A tryptophan on a helix marks one end of this binding site on thioredoxin-like protein 4A. From there the surface runs past acidic and nonpolar side chains to basic loops and short strands. The starting binder was a 69-residue miniprotein that laid two helices across it.

Target: MCLRRPHPSFPLPVPTRPGASRHPYLRGKARHPPARMSYMLPHLHNGWQVDQAILSEEDRVVVIRFGHDWDPTCMKMDEVLYSIAEKVKNFAVIYLVDITEVPDFNKMYELYDPCTVMFFFRNKHIMIDLGTGNNNKINWAMEDKQEMIDIIETVYRGARKGRGLVVSPKDYSTKYRY

Starting design: MSPLETFIKIAANFIELYEDFMKLLAAFASSDDDDDDDIEREELEHEQENLNFLYDRLIAHYEAIVKQQ

Predicted starting complex, target first:
Amino acid sequence: MCLRRPHPSFPLPVPTRPGASRHPYLRGKARHPPARMSYMLPHLHNGWQVDQAILSEEDRVVVIRFGHDWDPTCMKMDEVLYSIAEKVKNFAVIYLVDITEVPDFNKMYELYDPCTVMFFFRNKHIMIDLGTGNNNKINWAMEDKQEMIDIIETVYRGARKGRGLVVSPKDYSTKYRY
Amino acid sequence: MSPLETFIKIAANFIELYEDFMKLLAAFASSDDDDDDDIEREELEHEQENLNFLYDRLIAHYEAIVKQQ
Repeated sequence: MCLRRPHPSFPLPVPTRPGASRHPYLRGKARHPPARMSYMLPHLHNGWQVDQAILSEEDRVVVIRFGHDWDPTCMKMDEVLYSIAEKVKNFAVIYLVDITEVPDFNKMYELYDPCTVMFFFRNKHIMIDLGTGNNNKINWAMEDKQEMIDIIETVYRGARKGRGLVVSPKDYSTKYRY
Repeated sequence: MSPLETFIKIAANFIELYEDFMKLLAAFASSDDDDDDDIEREELEHEQENLNFLYDRLIAHYEAIVKQQ
């Protein structure tokens, strides 16, 4: 007899939430984290999954990091992205894409940098003026968590009003001179 | 979401974006201000790139649907 059960990603018969520890600071954050935080963020594995991720969000910014989990610039960016993911969850969702596994967008978005972060809202790529001369993407490891939160929030506010271009709250031209 | 539902939703988004593009194009054609022209040109080119993106995704989903037939 072939008995098949669809198994969702969450436990079926859990009457209480996990993590009801009496001493939470002895867990979680006190442990040595994995060497790369990329494995803690959701990955998209083909062009169809990227399309689905962008389409599934009617009211949130879809943040996509294109690159490789093994790349040092991506590793720094992914650490920041993972650290803020819960804080921005009400207005953004974050995905990682390997540009060799998913080459569909490489030519269109000129994904030739080791690390590229782009923003989408309602199936529309959103530009952001960072002062660098490249309004299409962030192609460096932004190491400040609050700066990334502020950028995502700015994209959200502008895109929700129908804007295709927003202005970053901070000017990065002096940090990344051409 | 099914491949057909995905195709329909992208097509709807393409139509909306095309309407926005036509409004930008009309505004650009009527502008005489040189500084506004540069900003409007960048917005127009970017909106065209968004249309090209959606068109490419539409074709990819259509081809996948046809191949499943």

All structures and outcomes here were computed, and none was tested by experiment.

## Trial 1: Positions 13 and 46

With N13I+H46V in place, the binder was predicted to bind about as well as before, so the starting design was kept. I13 touched target N123, as the asparagine had. V46 retained contact with target M127 but lost the histidine's hydrogen bonds to target H125. Either those bonds were dispensable or the other substitution offset their loss.

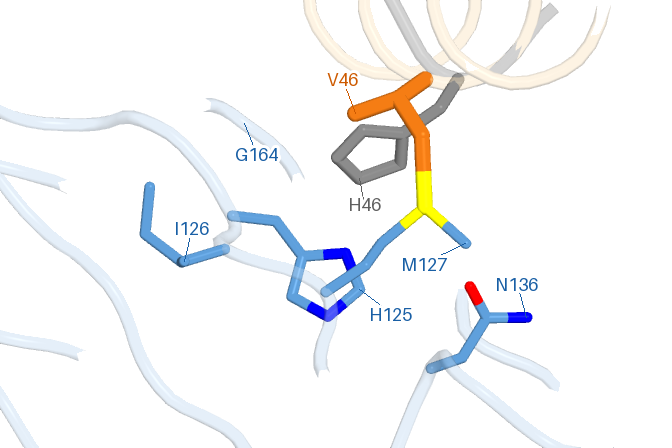
H46V near target H125, I126 and M127, with the old side chain gray, the new one orange and target residues blue. The close-ups each come from a single predicted structure, whose polar contacts are dashed; the text follows the consensus of the predictions, so the two can differ.

## Trial 2: Positions 14 and 53

F14Y+F53V strengthened the modelled interface, and both were carried forward. Binder position 14 made no steady target contact in either form. The smaller V53 still rested against target M108 and Y109 but no longer reached F105. Elsewhere, binder E43 gained a salt bridge to target R163, and binder T6 met the tryptophan, target W48. Valine may have let the helices settle differently, though neither substitution was tested alone.

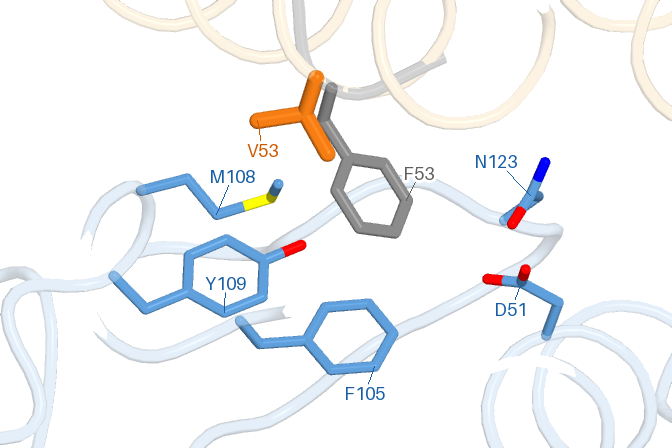
F53V beside target F105, M108 and Y109.

## Trial 3: Positions 10 and 57

Between the best design so far and the I10A+R57Y variant, the predictions favored the former by far. The variant could not be placed reliably on the target. I10 had leaned on target L55, while R57 had paired with target D51, hydrogen-bonded to the G47 backbone and touched F105. Shrinking one side chain and removing the other's charge plausibly undid this anchorage.

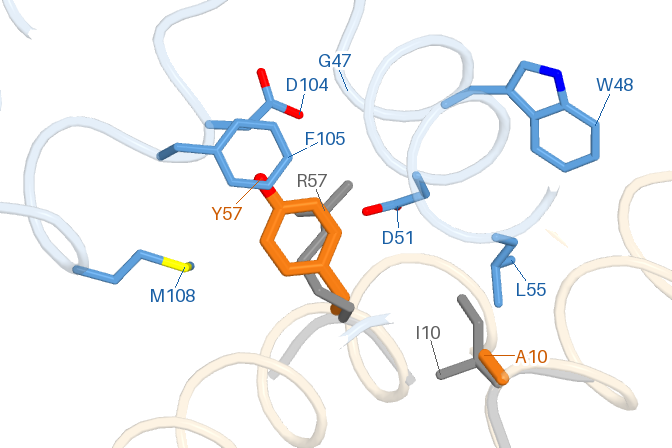
R57Y and I10A, laid onto the earlier design's pose, near target D51, L55 and F105.

## Trial 4: Positions 17 and 47

Carrying L17F+E47I, the binder was expected to bind less well. F17 added target N123 to the leucine's contact with K124, but I47 gave up the glutamate's salt bridge to that lysine. Binder E43 also lost its bridge to target R163. Extra nonpolar contact apparently did not repay the lost charge pairs.

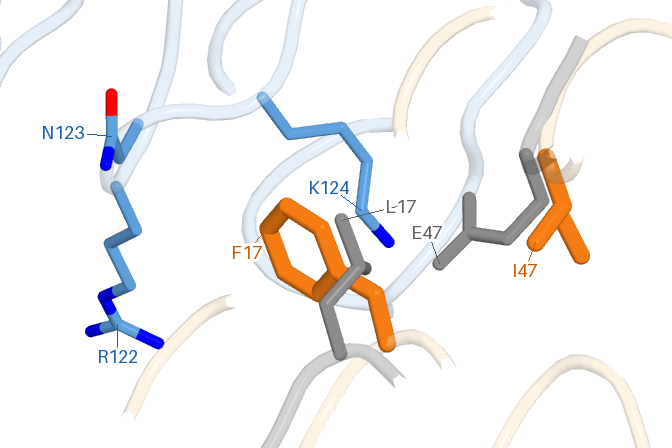
L17F and E47I beside target R122, N123 and K124.

## Trial 5: Position 39

I39Y made the predicted interface stronger and was retained. The isoleucine, on the binder's second helix, had only grazed target L165. Tyrosine lay against target L165, V167 and D129 and hydrogen-bonded to the aspartate. As the sole substitution it earned the credit, probably because a long ring with a polar tip suited this partly nonpolar, partly charged strand surface.

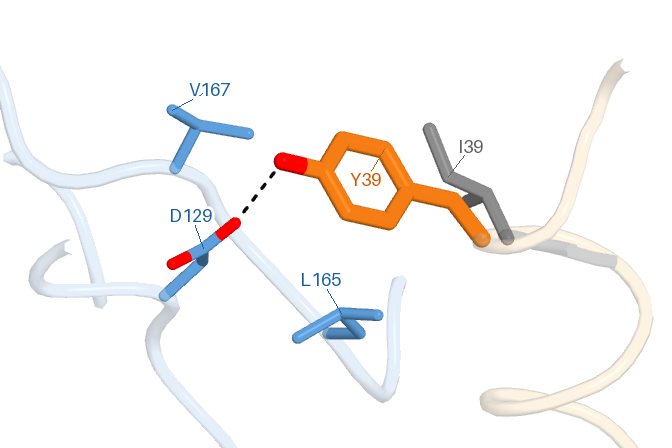
I39Y with target D129, L165 and V167.

## Trial 6: Positions 54 and 60

Set against the L54F+A60W variant, the best design so far remained the better predicted binder. F54 made fuller contact with target N123, and W60 reached target W48, which alanine had not. However, binder Y39 and E43 lost some contact with target D129 and R163, respectively. Bulk added here may have disturbed the far end of the helix.

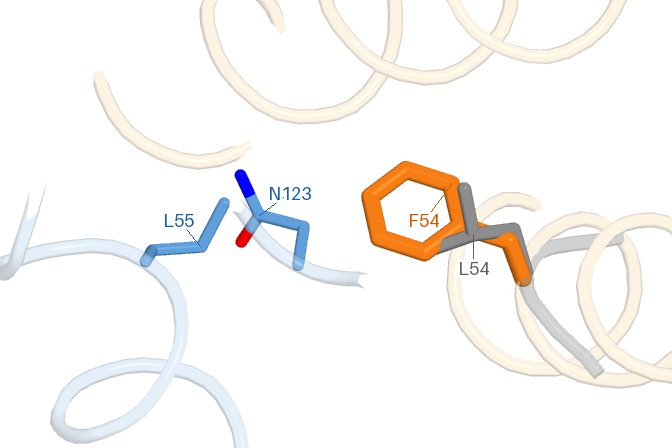
L54F near target L55 and N123.

## Trial 7: Positions 11 and 60

With A11Q+A60W, predicted binding improved, and both substitutions were kept. Position 11 had no steady target contact before or after. W60 again lay against target W48, offering a broad aromatic surface, and binder H61 drew against target D51. Comparison with the previous trial suggested that F54 had been the liability there, although Q11 may have contributed here.

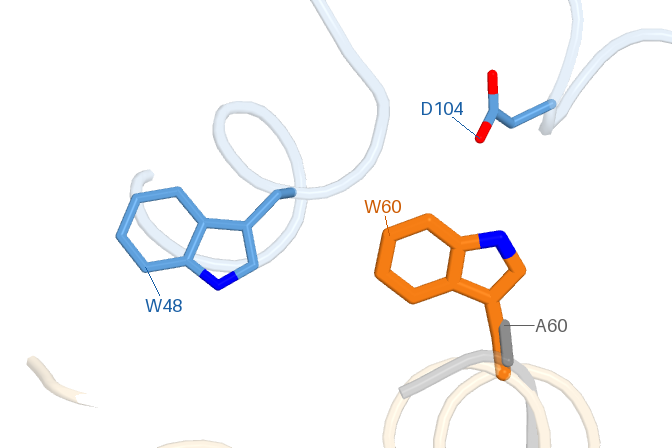
A60W near target W48 and D104.

## Trial 8: Positions 42 and 54

E42Y+L54S greatly weakened the modelled interface. Y42 kept the glutamate's contacts with target M127, L165 and N135, while S54 lost the leucine's faint touch on target N123. The binder shifted, breaking the salt bridge from its E43 to target R163. L54 may have supported the pose in ways its contacts did not reveal.

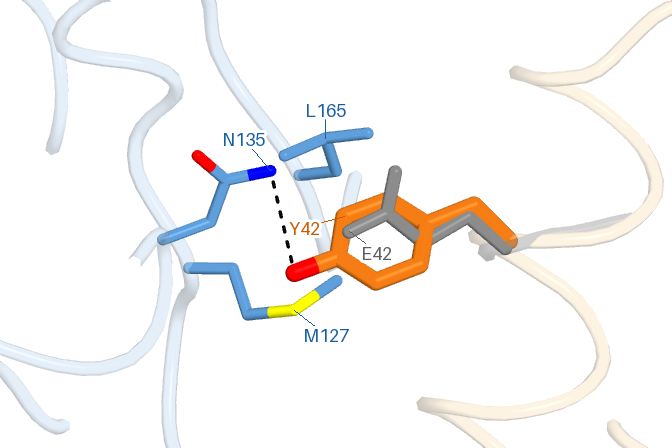
E42Y near target M127, N135 and L165, with the old binder laid onto the new pose.

## Trial 9: Positions 42 and 48

Of the best design so far and the E42R+Q48R variant, the variant was the stronger predicted binder, and it was carried forward. R42 gave up target M127 and N135, kept L165 and formed a salt bridge with D129. Binder position 48 made no steady contact either way. Reversing the charge near an aspartate was the likelier cause, though it was not isolated.

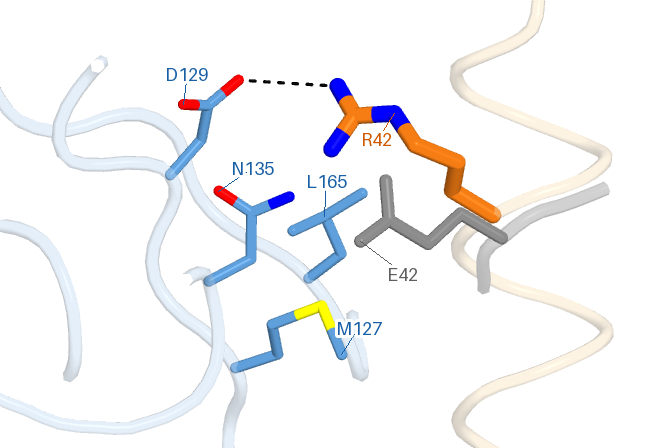
E42R among target M127, D129, N135 and L165.

## Trial 10: Positions 10 and 50

Once I10V+N50T was introduced, expected binding fell sharply. V10 scarcely reached target L55. T50 still touched target K124 but lost the asparagine's hydrogen bond to the H125 backbone, and binder H46 lost a hydrogen bond to that same histidine. Both replacements seemed too short for their partners.

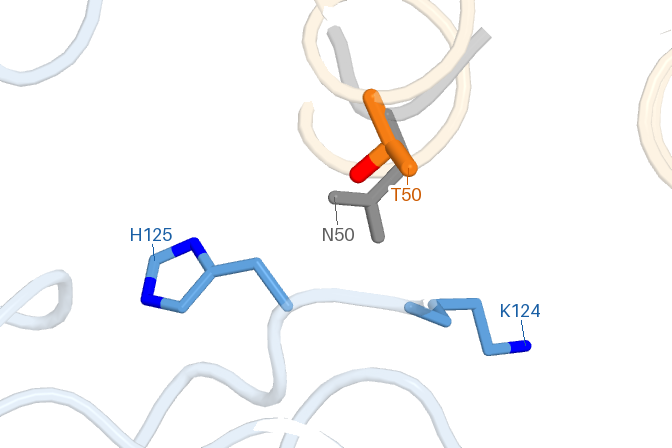
N50T beside target K124 and H125.

## Trial 11: Positions 54 and 57

L54F+R57K left the computed interface much weaker. F54 pressed against target N123 and K124, while binder N50 lost some contact with target H125. K57 preserved the salt bridge to target D51 but not the contact with F105. Lysine supplied the charge without arginine's flat guanidinium group, which may have mattered alongside the added bulk at 54.

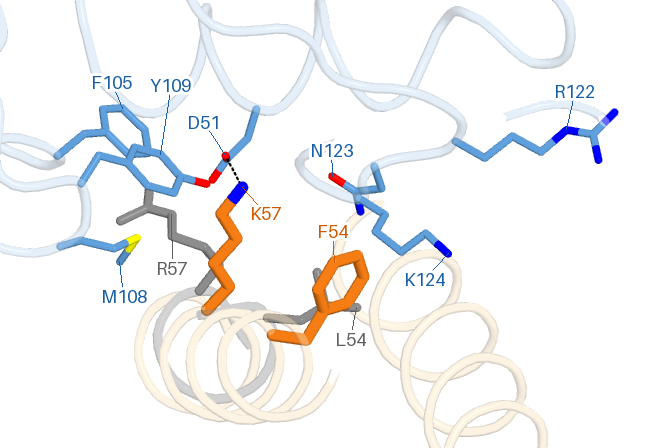
R57K and L54F near target D51, F105, N123 and K124.

## Trial 12: Positions 6 and 60

Between the best design so far and the T6Q+W60I variant, the former was predicted to bind far better. Q6 kept the hydrogen bond to target Q52 but moved from W48 to L55, and I60 only brushed W48. Both substitutions thus withdrew from the target's tryptophan, and a new contact from binder A64 evidently did not compensate.

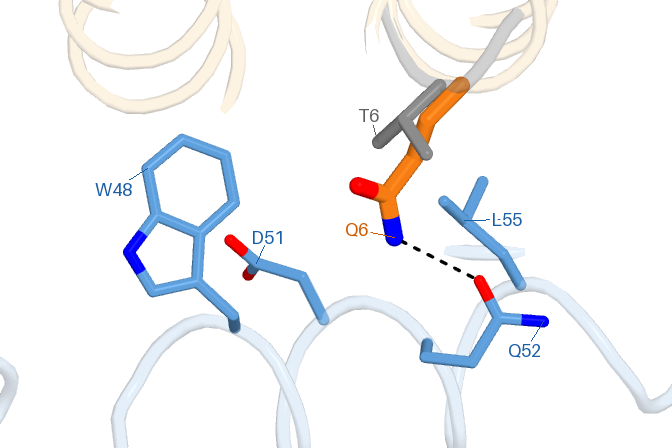
T6Q among target W48, D51, Q52 and L55.

## Trial 13: Positions 21 and 57

With F21E+R57K, the binder was expected to bind much less well. K57 bridged to target D51 and hydrogen-bonded to N123, but again left F105. Position 21 had no steady target contact in either form, so replacing its ring with a charge may instead have unsettled the binder's own fold.

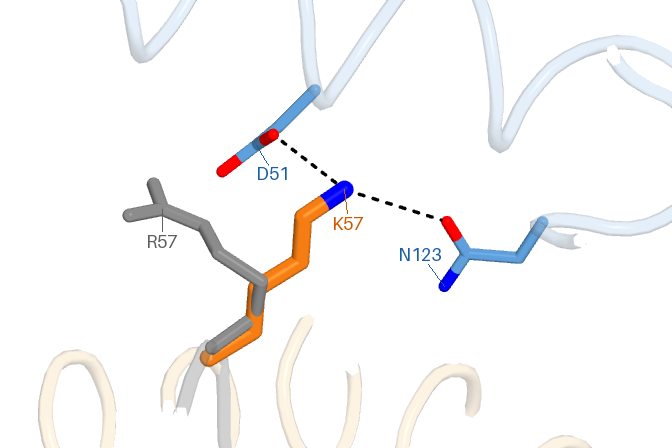
R57K near target D51 and N123, with the old binder laid onto the new pose.

## Trial 14: Positions 54 and 61

L54M+H61Q severely weakened the predicted interface. M54 gained firmer contact with target N123. Q61 kept the hydrogen bond to target D51 but lost the histidine ring's fit against W48 and D51, and binder K9 lost its salt bridge to target E58. The hydrogen bond alone was perhaps not enough.

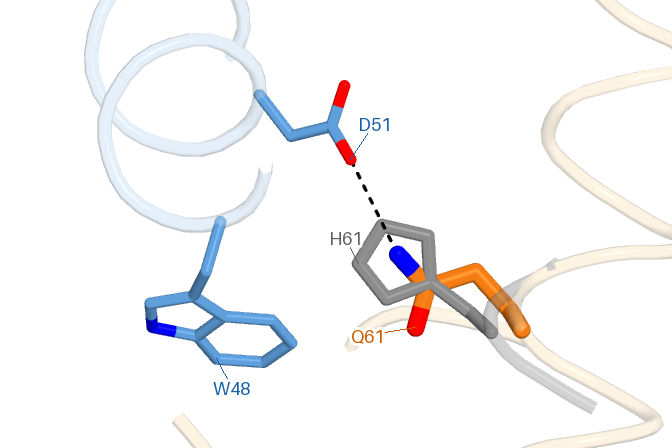
H61Q beside target W48 and D51.

## Trial 15: Positions 10 and 42

Compared with the I10M+R42K variant, the best design so far was much the better predicted binder. M10 met target L55, as isoleucine had. K42 lost the salt bridge to target D129 and only skimmed L165. Arginine's reach seemed important, though an unbranched residue at 10 could also have been costly.

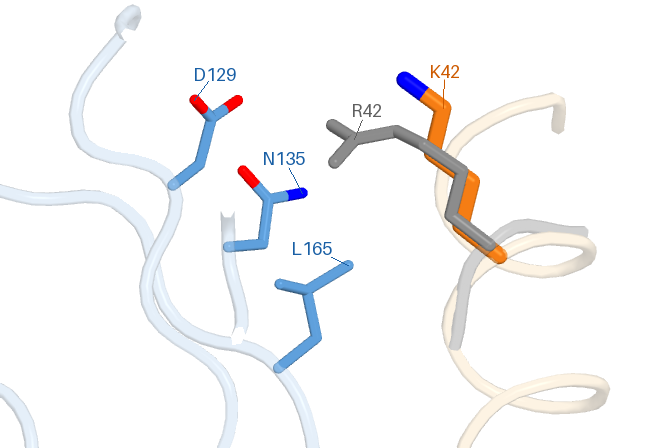
R42K near target D129, N135 and L165.

## Trial 16: Position 49

With E49R in place, expected binding was essentially unchanged, and the substitution was not kept. The glutamate had made no steady target contact, and arginine merely grazed target M108 and E110. This peripheral position seemed indifferent to the sign of its charge.

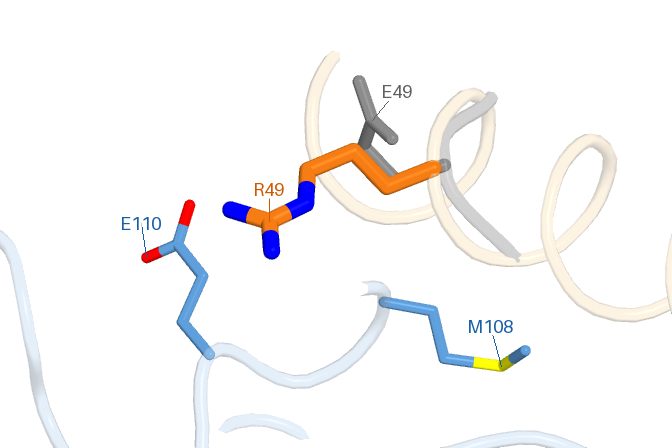
E49R near target M108 and E110.

## Trial 17: Positions 6 and 57

T6M+R57K weakened the modelled interface. M6 spread across target W48, D51, Q52 and L55 but lacked threonine's hydrogen bond to Q52. K57 once more held target D51 and missed F105. Every variant with lysine here fared worse, which implicated it, although it was never tried alone.

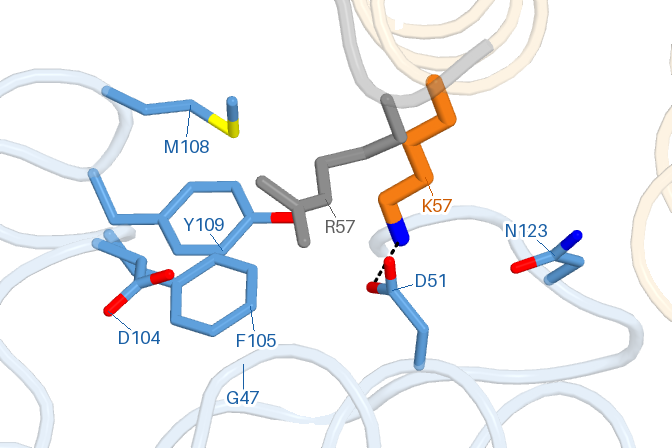
R57K among target D51, D104, F105 and N123.

## The final design

The best design overall came from trial 9 and carried A11Q+F14Y+I39Y+E42R+Q48R+F53V+A60W. It was predicted to bind far better than the starting design, with a confidently modelled interface.

Final design: MSPLETFIKIQANYIELYEDFMKLLAAFASSDDDDDDDYERRELEHERENLNVLYDRLIWHYEAIVKQQ

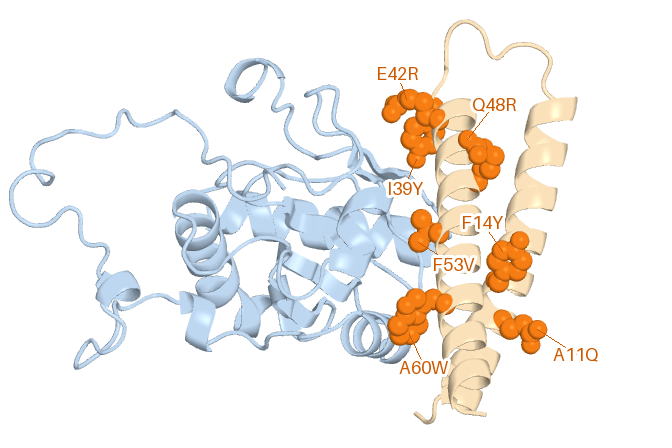
The final complex, with the target pale blue, the binder pale orange and side chains that differ from the start as orange spheres.

At the target's helical end, the predictions favored surrounding W48 with binder T6, W60 and H61, meeting L55 with isoleucine at 10, and using arginine at 57 to engage both D51 and F105. In the middle, valine at 53 sufficed against target M108 and Y109, and asparagine at 50 bonded to the H125 backbone. At the other end, they favored tyrosine at 39 over target L165 and V167, arginine at 42 for target D129, and glutamates at 43 and 47 for target R163 and K124.

The predictions disfavored variants that swapped the arginines at 42 or 57 for lysine, withdrew rings from target W48, or replaced binder I10 or L54. Those lessons came from paired substitutions, so the best-supported single gain remained the tyrosine at 39.